Nanobody substitutions against glutathione peroxidase

Target, glutathione peroxidase: MSENETNDAAAAADTPPDHLSVNPRSPAFNAEALQRGVGIRFKGRQRTDIEEYSVSEGWVRVQAGKTVDRKGQPLTLKLKGKVEAWYEDLGDNPPVAKKG

Starting nanobody, numbered sequentially along the chain: EVQLVESGGGLVQPGGSLRLSCAASGFPFSWYAMSWVRQAPGKGLEWVATISDDGSETDYVDSVKGRFTISRDNAKKSLYLQMNSLRAEDTAVYYCAKIPSGFNSSDSRGQGTLVTVSS

Predicted starting complex, target first:
């Protein structure tokens, strides 16, 4: 009887972090993960404008076009939906971080 | 390592047809939208066409609409561009390109295949 099913989950540990941001000031910034390249699907589709995600919480953060806040930083939007993430240096069949 | 290898270019008369192919390897091809871009002599890169990861959506630059058809075969990890009614202004090196998806996702394109449309 496999109580925790940890064997396959531990072997699938070569997936991106649950929470990741390109913003160096974010607590979710992770330079090592970013250097490997991280592919992302949101609601089953690619986006090219994602700056931050959480797989477990199911959201991404994207730029709001060219709009900036009062400090001149780009405004961002948080969009809810299913997130899948993988490292791009693992060839054709990378393990995928996803909820369920 | 992402590899994209274009083929099918050549010399063709105006009004003729060519079919370009792109063989992909080193990444999960069916998870990525793909595009064709081209570079005419002495010009910058021009986007030609895009196809979604599952092939259900396509888009084209206006100058090729009705003449070119982008398609893909995910089982064969291949991308295609059928080019009909070719014109001299279609002369270019054509590149297959993986559309980046996510963080530090690399832009990748192949070596290109030359299409020359000349009488």
């Amino acid at each position: 009887m496999s109580e925790n099913e940890t064997n396959d989950a531990a072997a699938a540990a070569d997936t991106p972090p649950d929470h990741l941001s390109v913003n160096p000031r974010s607590p979710a910034f992770n330079a090592e993960a970013l250097q490997r390249g991280v592919g992302i699907r949101f609601k089953g589709r690619q986006r090219t404008d994602i700056e931050e995600y959480s797989v477990s919480e199911g959201w991404v953060r994207v730029q709001a076009g060219k709009t900036v806040d009062r400090k001149g930083q780009p405004l961002t939007l948080k969009l809810k939906g299913k997130v899948e993430a993988w490292y791009e240096d693992l060839g054709d069949n990378p393990p995928v971080a996803k909820k369920g | 390592e992402v590899q994209l290898v274009e083929s099918g270019g050549g010399l063709v008369q105006p009004g003729g047809s060519l079919r370009l192919s792109c063989a992909a390897s080193g990444f999960p091809f069916s998870w990525y939208a793909m595009s064709w871009v081209r570079q005419a002599p002495g010009k910058g890169l021009e986007w030609v066409a895009t196809i979604s990861d599952d092939g259900s959506e396509t888009d084209y630059v206006d100058s090729v609409k009705g003449r070119f058809t982008i398609s893909r075969d995910n089982a064969k990890k291949s991308l295609y561009l059928q080019m009909n009614s070719l014109r001299a202004e279609d002369t270019a090196v054509y590149y297959c390109a993986k559309i980046p998806s996510g963080f530090n996702s690399s832009d990748s394109r192949g070596q290109g295949t030359l299409v020359t449309v000349s009488s």

All structures and binding effects here are computed, and none has been tested experimentally.

1. What does A33N+F103R do to the starting design? Binder Ala33 has a backbone hydrogen bond to target Gln46, and binder Phe103 lies against a largely hydrophobic target patch including Leu34, Val38 and Ile50. Prediction: The mutant ranks better and becomes the current lead. Asn33 adds a hydrogen bond to Gln46, while Arg103 touches target Val22 and forms a salt bridge with target Glu51. Either polar gain could be responsible.

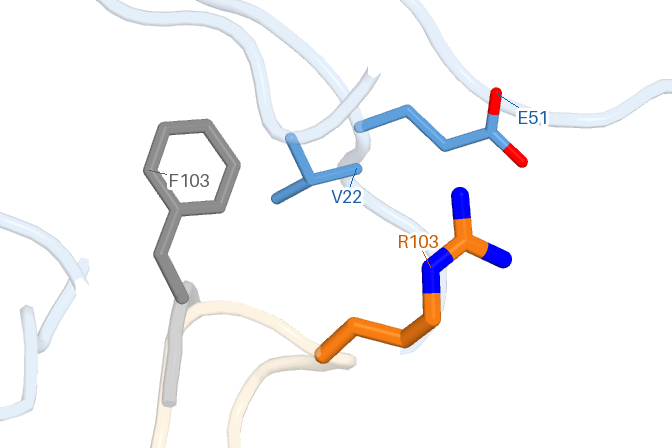
F103R near target Val22 and Glu51, with the earlier binder overlaid on the new pose (old side chain gray, new orange, target blue). These views use one predicted model apiece and draw its polar contacts as dashes; the description keeps to bonds found in a majority of the models.

2. Binder Ser105 hydrogen-bonds to target Glu88. How does S105D fare? Prediction: The modelled interaction gets weaker. Asp105 finds no lasting partner, possibly because Glu88 repels its negative charge.

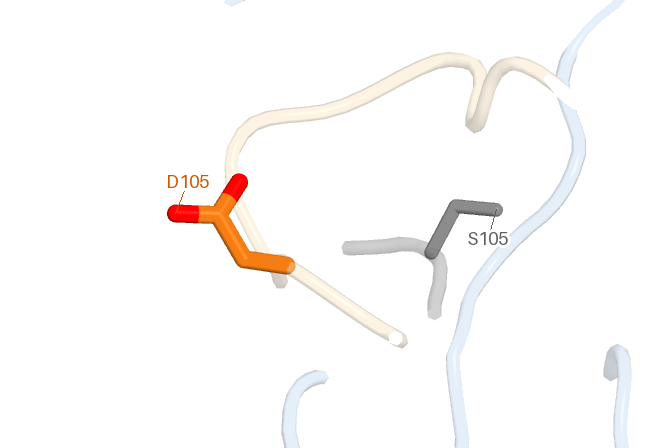
S105D, with the earlier binder overlaid and no target residue near enough to draw.

3. What follows from R103F+S105P, which replaces the binder's partners for target Glu51 and Glu88? Prediction: This is a poorer predicted binder. Phe103 regains the hydrophobic patch, but the salt bridge goes and Pro105 makes no stable contact. The polar losses may outweigh the packing.

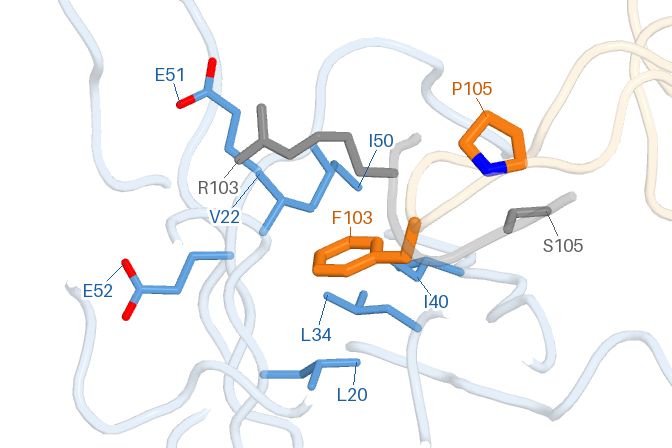
R103F+S105P near target Val22, Leu34, Ile50 and Glu51, with the earlier binder overlaid.

4. What if S105F puts a ring in place of the hydroxyl that bonds to target Glu88? Prediction: The modelled interface deteriorates. Phe105 reaches target Val22, Leu34, Val38 and Ile40, but binder Arg103 loses its contacts, suggesting that the ring displaces it.

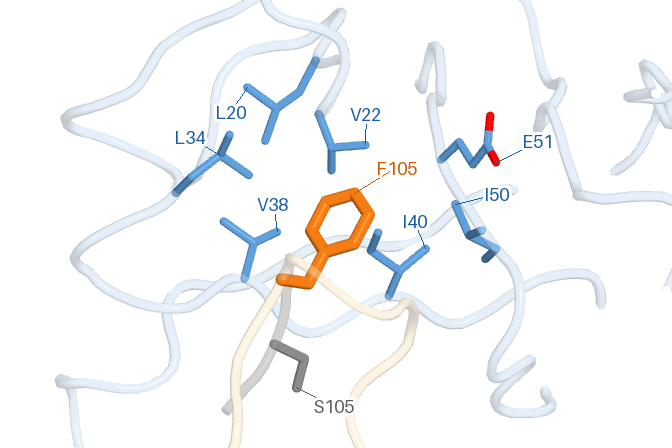
S105F beside target Val22, Leu34, Val38 and Ile40.

5. Binder Gly102, in CDR3, only grazes target Thr48 and Ile50. What does G102I do? Prediction: The modelled interaction gets stronger, making this the current lead. Ile102 nestles against target Val38, Ile40, Ile50 and Tyr53, probably covering hydrophobic surface that glycine leaves open.

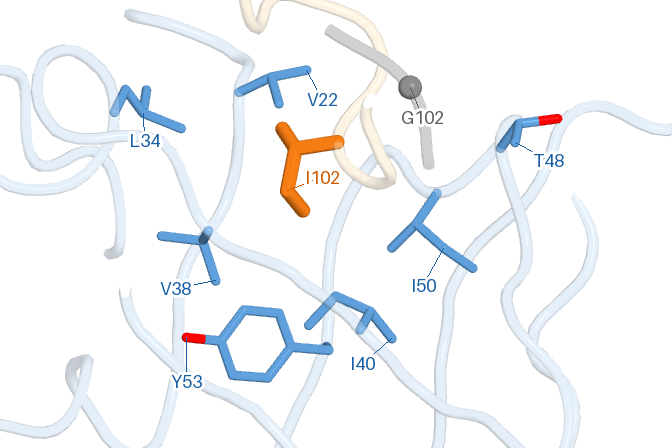
G102I among target Val38, Ile40, Ile50 and Tyr53.

6. In CDR1, binder Pro28 rests on target Asp92 and Pro94. How does P28S compare? Prediction: It is a better predicted binder and is carried forward. Ser28 hydrogen-bonds to Asp92 and the backbone of target Asn93. These bonds appear to outweigh those lost between Asp92 and the backbone of binder Gly26 and Phe27.

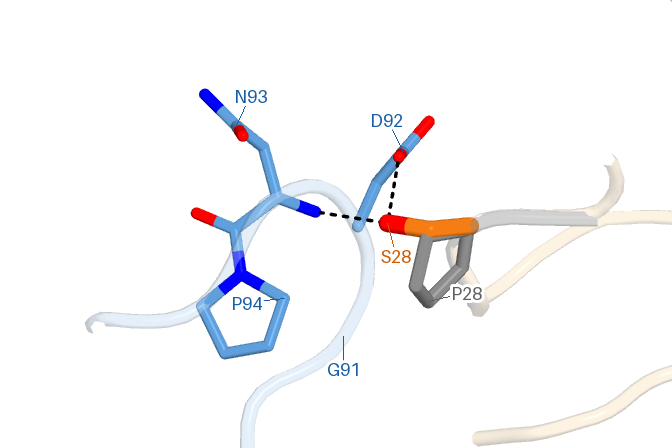
P28S beside target Asp92, Asn93 and Pro94.

7. Binder Ser101 hydrogen-bonds to target Gln46 and the backbones of target Ile40, Asp49 and Ile50. What is the effect of S101V? Prediction: The mutant ranks far worse, and no reliable binding arrangement emerges. Valine lacks the hydroxyl, and its branched side chain may crowd this site.

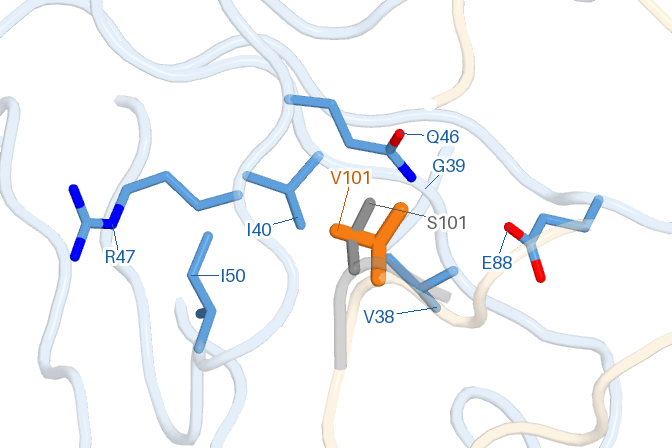
S101V near target Gly39, Ile40, Gln46 and Ile50.

8. Binder Asn33 touches target Gln46 and bonds to it through the backbone. What does N33T change? Prediction: The mutant ranks about the same, so Asn33 stays. Thr33 keeps the backbone bond, adds another hydrogen bond to Gln46 and touches target Thr48, suggesting that either small polar residue fits.

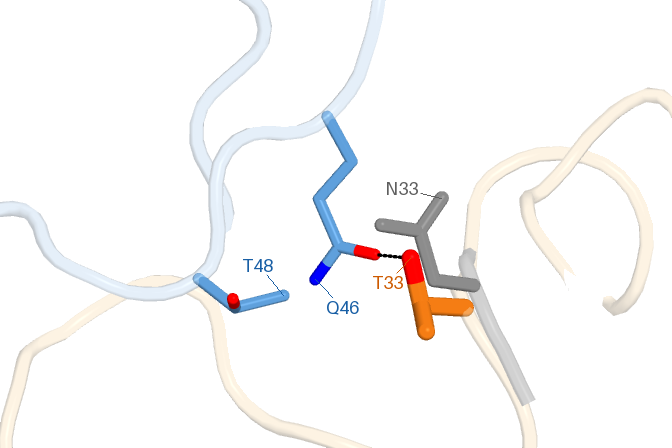
N33T beside target Gln46 and Thr48.

9. In the current lead, binder Arg103 lies along target Asp49, Glu51 and Gln63, hydrogen-bonding to Gln63 and the target's Ile50 backbone. How does R103W fare? Prediction: Predicted affinity falls sharply. Trp103 merely brushes target Thr48. A bulky neutral ring seems a poor substitute for a flexible cation beside these acids.

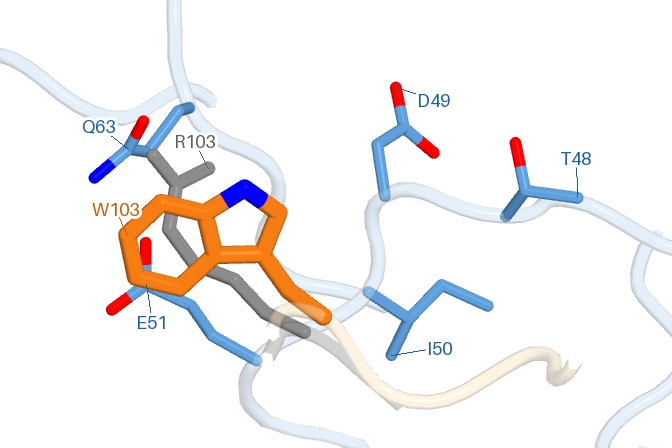
R103W near target Thr48, Asp49, Glu51 and Gln63.

10. What happens with S28K+R103S, which changes the binder's hydrogen-bond partners for target Asp92 and Gln63? Prediction: This is a far poorer predicted binder, and its placement on the target is uncertain. Both sites may be disrupted, but the two effects cannot be separated.

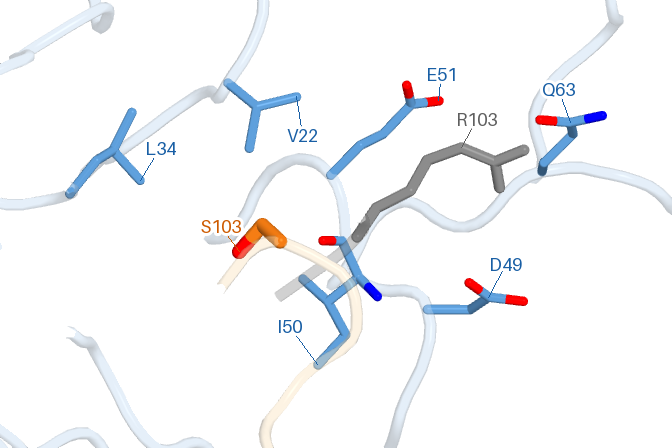
R103S overlaid on the earlier pose, near target Asp49, Glu51 and Gln63.

11. Binder Tyr32 sits against target Gln46, Trp86 and Glu88, hydrogen-bonding to the last two. What does Y32M do? Prediction: The modelled interaction gets much weaker, with no dependable structure for the complex. The site probably needs the ring, the hydroxyl or both, and methionine has neither.

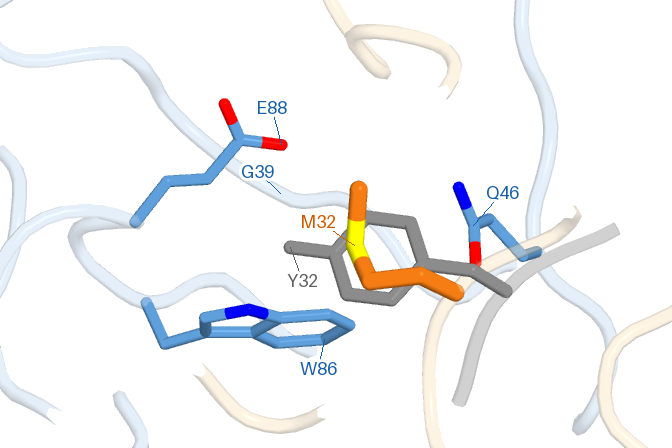
Y32M beside target Gln46, Trp86 and Glu88.

12. Binder Asp54, in CDR2, forms a salt bridge with target Arg45, while binder Arg103 meets target Asp49, Glu51 and Gln63. How does D54E+R103M compare? Prediction: The modelled interface deteriorates greatly. Glu54 hardly reaches target Gly44, Met103 only skims target Thr48 and Ile50, and binder Ser52 and Asp53 lose their bonds to Arg45. The longer acid, the missing positive charge or both could be the cause.

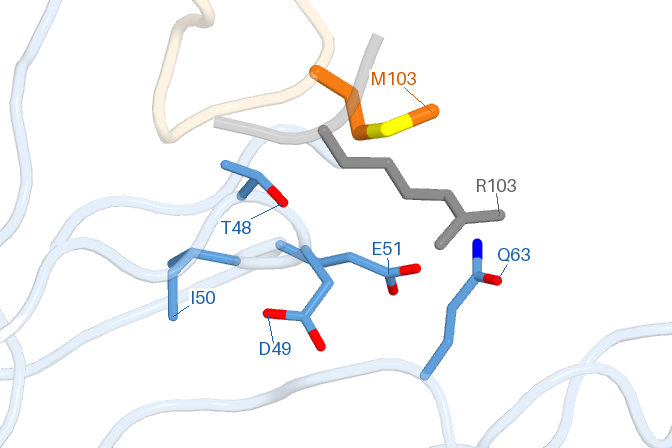
R103M near target Thr48, Asp49, Ile50 and Glu51.

13. Binder Asn33 and Asp53 both bond to target Gln46, and Asp53 also pairs with target Arg45. What follows from N33H+D53S? Prediction: The mutant ranks far worse and cannot be placed reliably. Removing the salt bridge or crowding Gln46 with histidine might explain this, but neither substitution is tested alone.

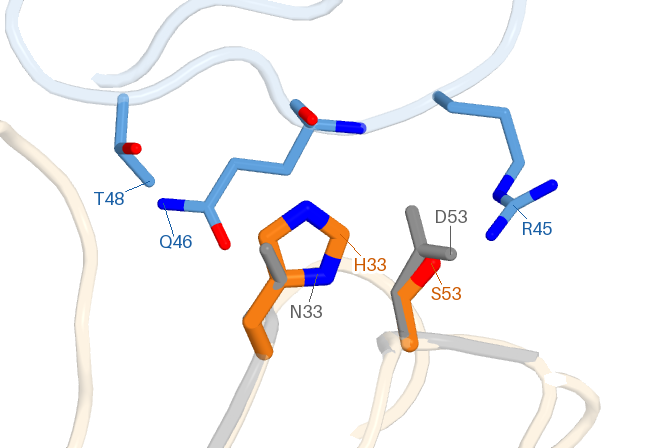
N33H+D53S overlaid on the earlier pose, near target Arg45, Gln46 and Thr48.

14. What if R103N puts a short amide where arginine meets target Asp49, Glu51 and Gln63? Prediction: Predicted affinity falls steeply. Asn103 has only a glancing contact with target Gly37. Binder Ile102 gains contacts, but bonds to target Asp92 and Arg45 are lost, suggesting that the binder shifts without arginine's reach and charge.

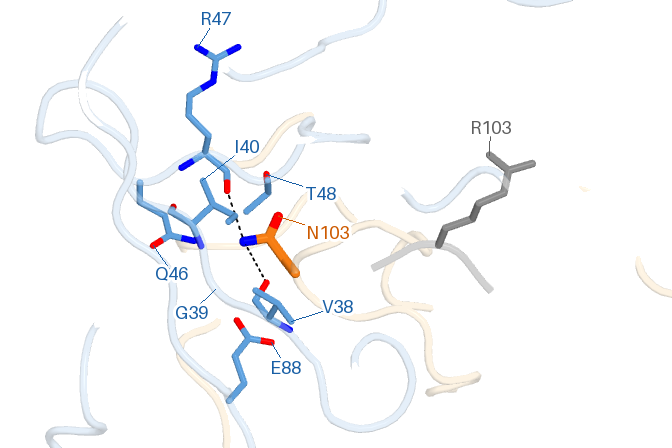
R103N near target Val38, Gly39 and Ile40, with the earlier binder overlaid.

15. Binder Ser28 bonds to target Asp92 and Asn93, and binder Arg103 to target Ile50 and Gln63. How does S28P+R103F fare? Prediction: Restoring these starting residues gives a poorer predicted binder. Pro28 returns to target Asp92 and Pro94, and Phe103 keeps only the backbone bond to Ile50. Lost side-chain hydrogen bonds at either position may account for the drop.

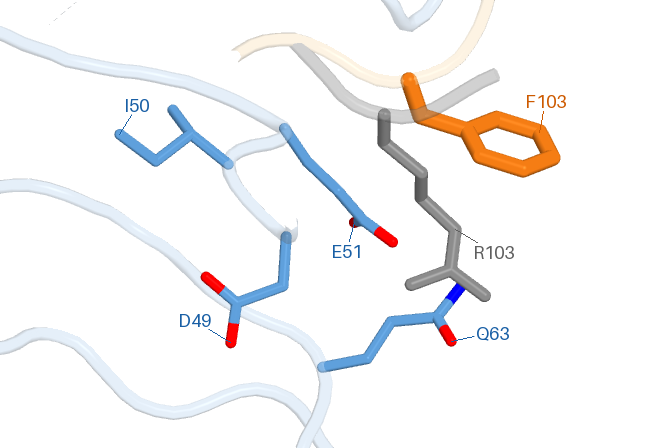
R103F beside target Asp49, Ile50, Glu51 and Gln63.

16. Binder Gly26 makes only faint contact with target Gly91 and Asp92. What does G26S do? Prediction: Predicted affinity is essentially unchanged, and the current lead stays. Ser26 is just as peripheral, which probably explains the result.

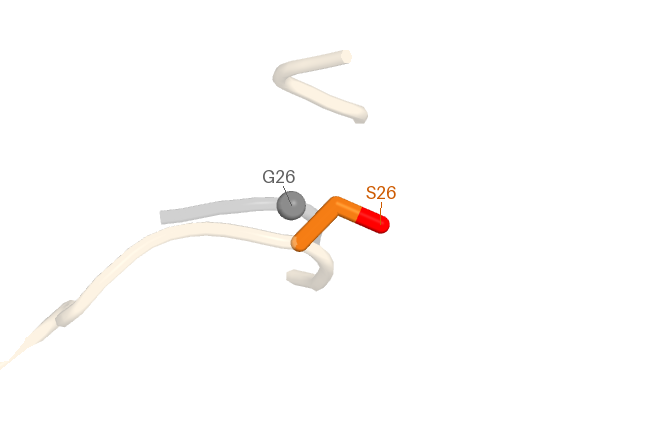
G26S, with no target residue near enough to draw.

The best design, P28S+A33N+G102I+F103R, ranks far better than the start and has a confidently modelled interface: EVQLVESGGGLVQPGGSLRLSCAASGFSFSWYNMSWVRQAPGKGLEWVATISDDGSETDYVDSVKGRFTISRDNAKKSLYLQMNSLRAEDTAVYYCAKIPSIRNSSDSRGQGTLVTVSS

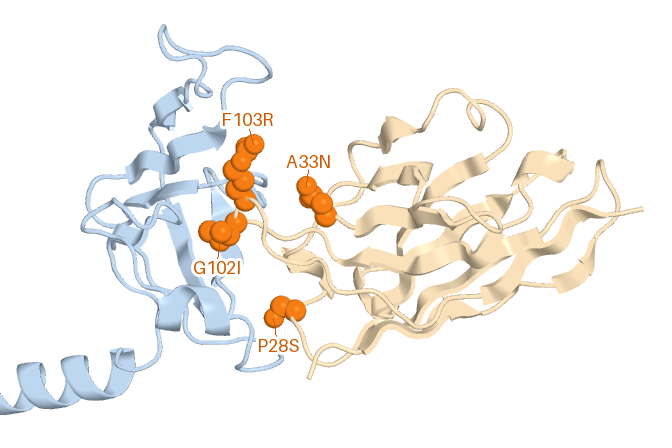
The final complex, with the target pale blue, the binder pale orange and the substituted side chains as orange spheres.

The predictions favor a CDR3 that combines a small hydroxyl residue, Ser101, against the target backbone, hydrophobic Ile102 on target Val38 and Ile50, and long, positive Arg103 beside target Asp49, Glu51 and Gln63. In CDR1, they favor Ser28 for bonding to target Asp92, Tyr32 against target Trp86 and Glu88, and asparagine or threonine at position 33 by target Gln46. In CDR2, Asp53 and Asp54 pair with target Arg45 and look worth keeping, though each is changed only in a double mutant. Binder Trp31, Lys77 and Lys98 add packing or salt bridges but are never varied.

The predictions disfavor valine at binder position 101, methionine at 32 and neutral replacements for Arg103. Aspartate or phenylalanine at 105 also ranks worse than serine, although Ser105 is not among the final contacts. Extra hydrophobic packing appears to help when the binder's charge pairing with the target survives.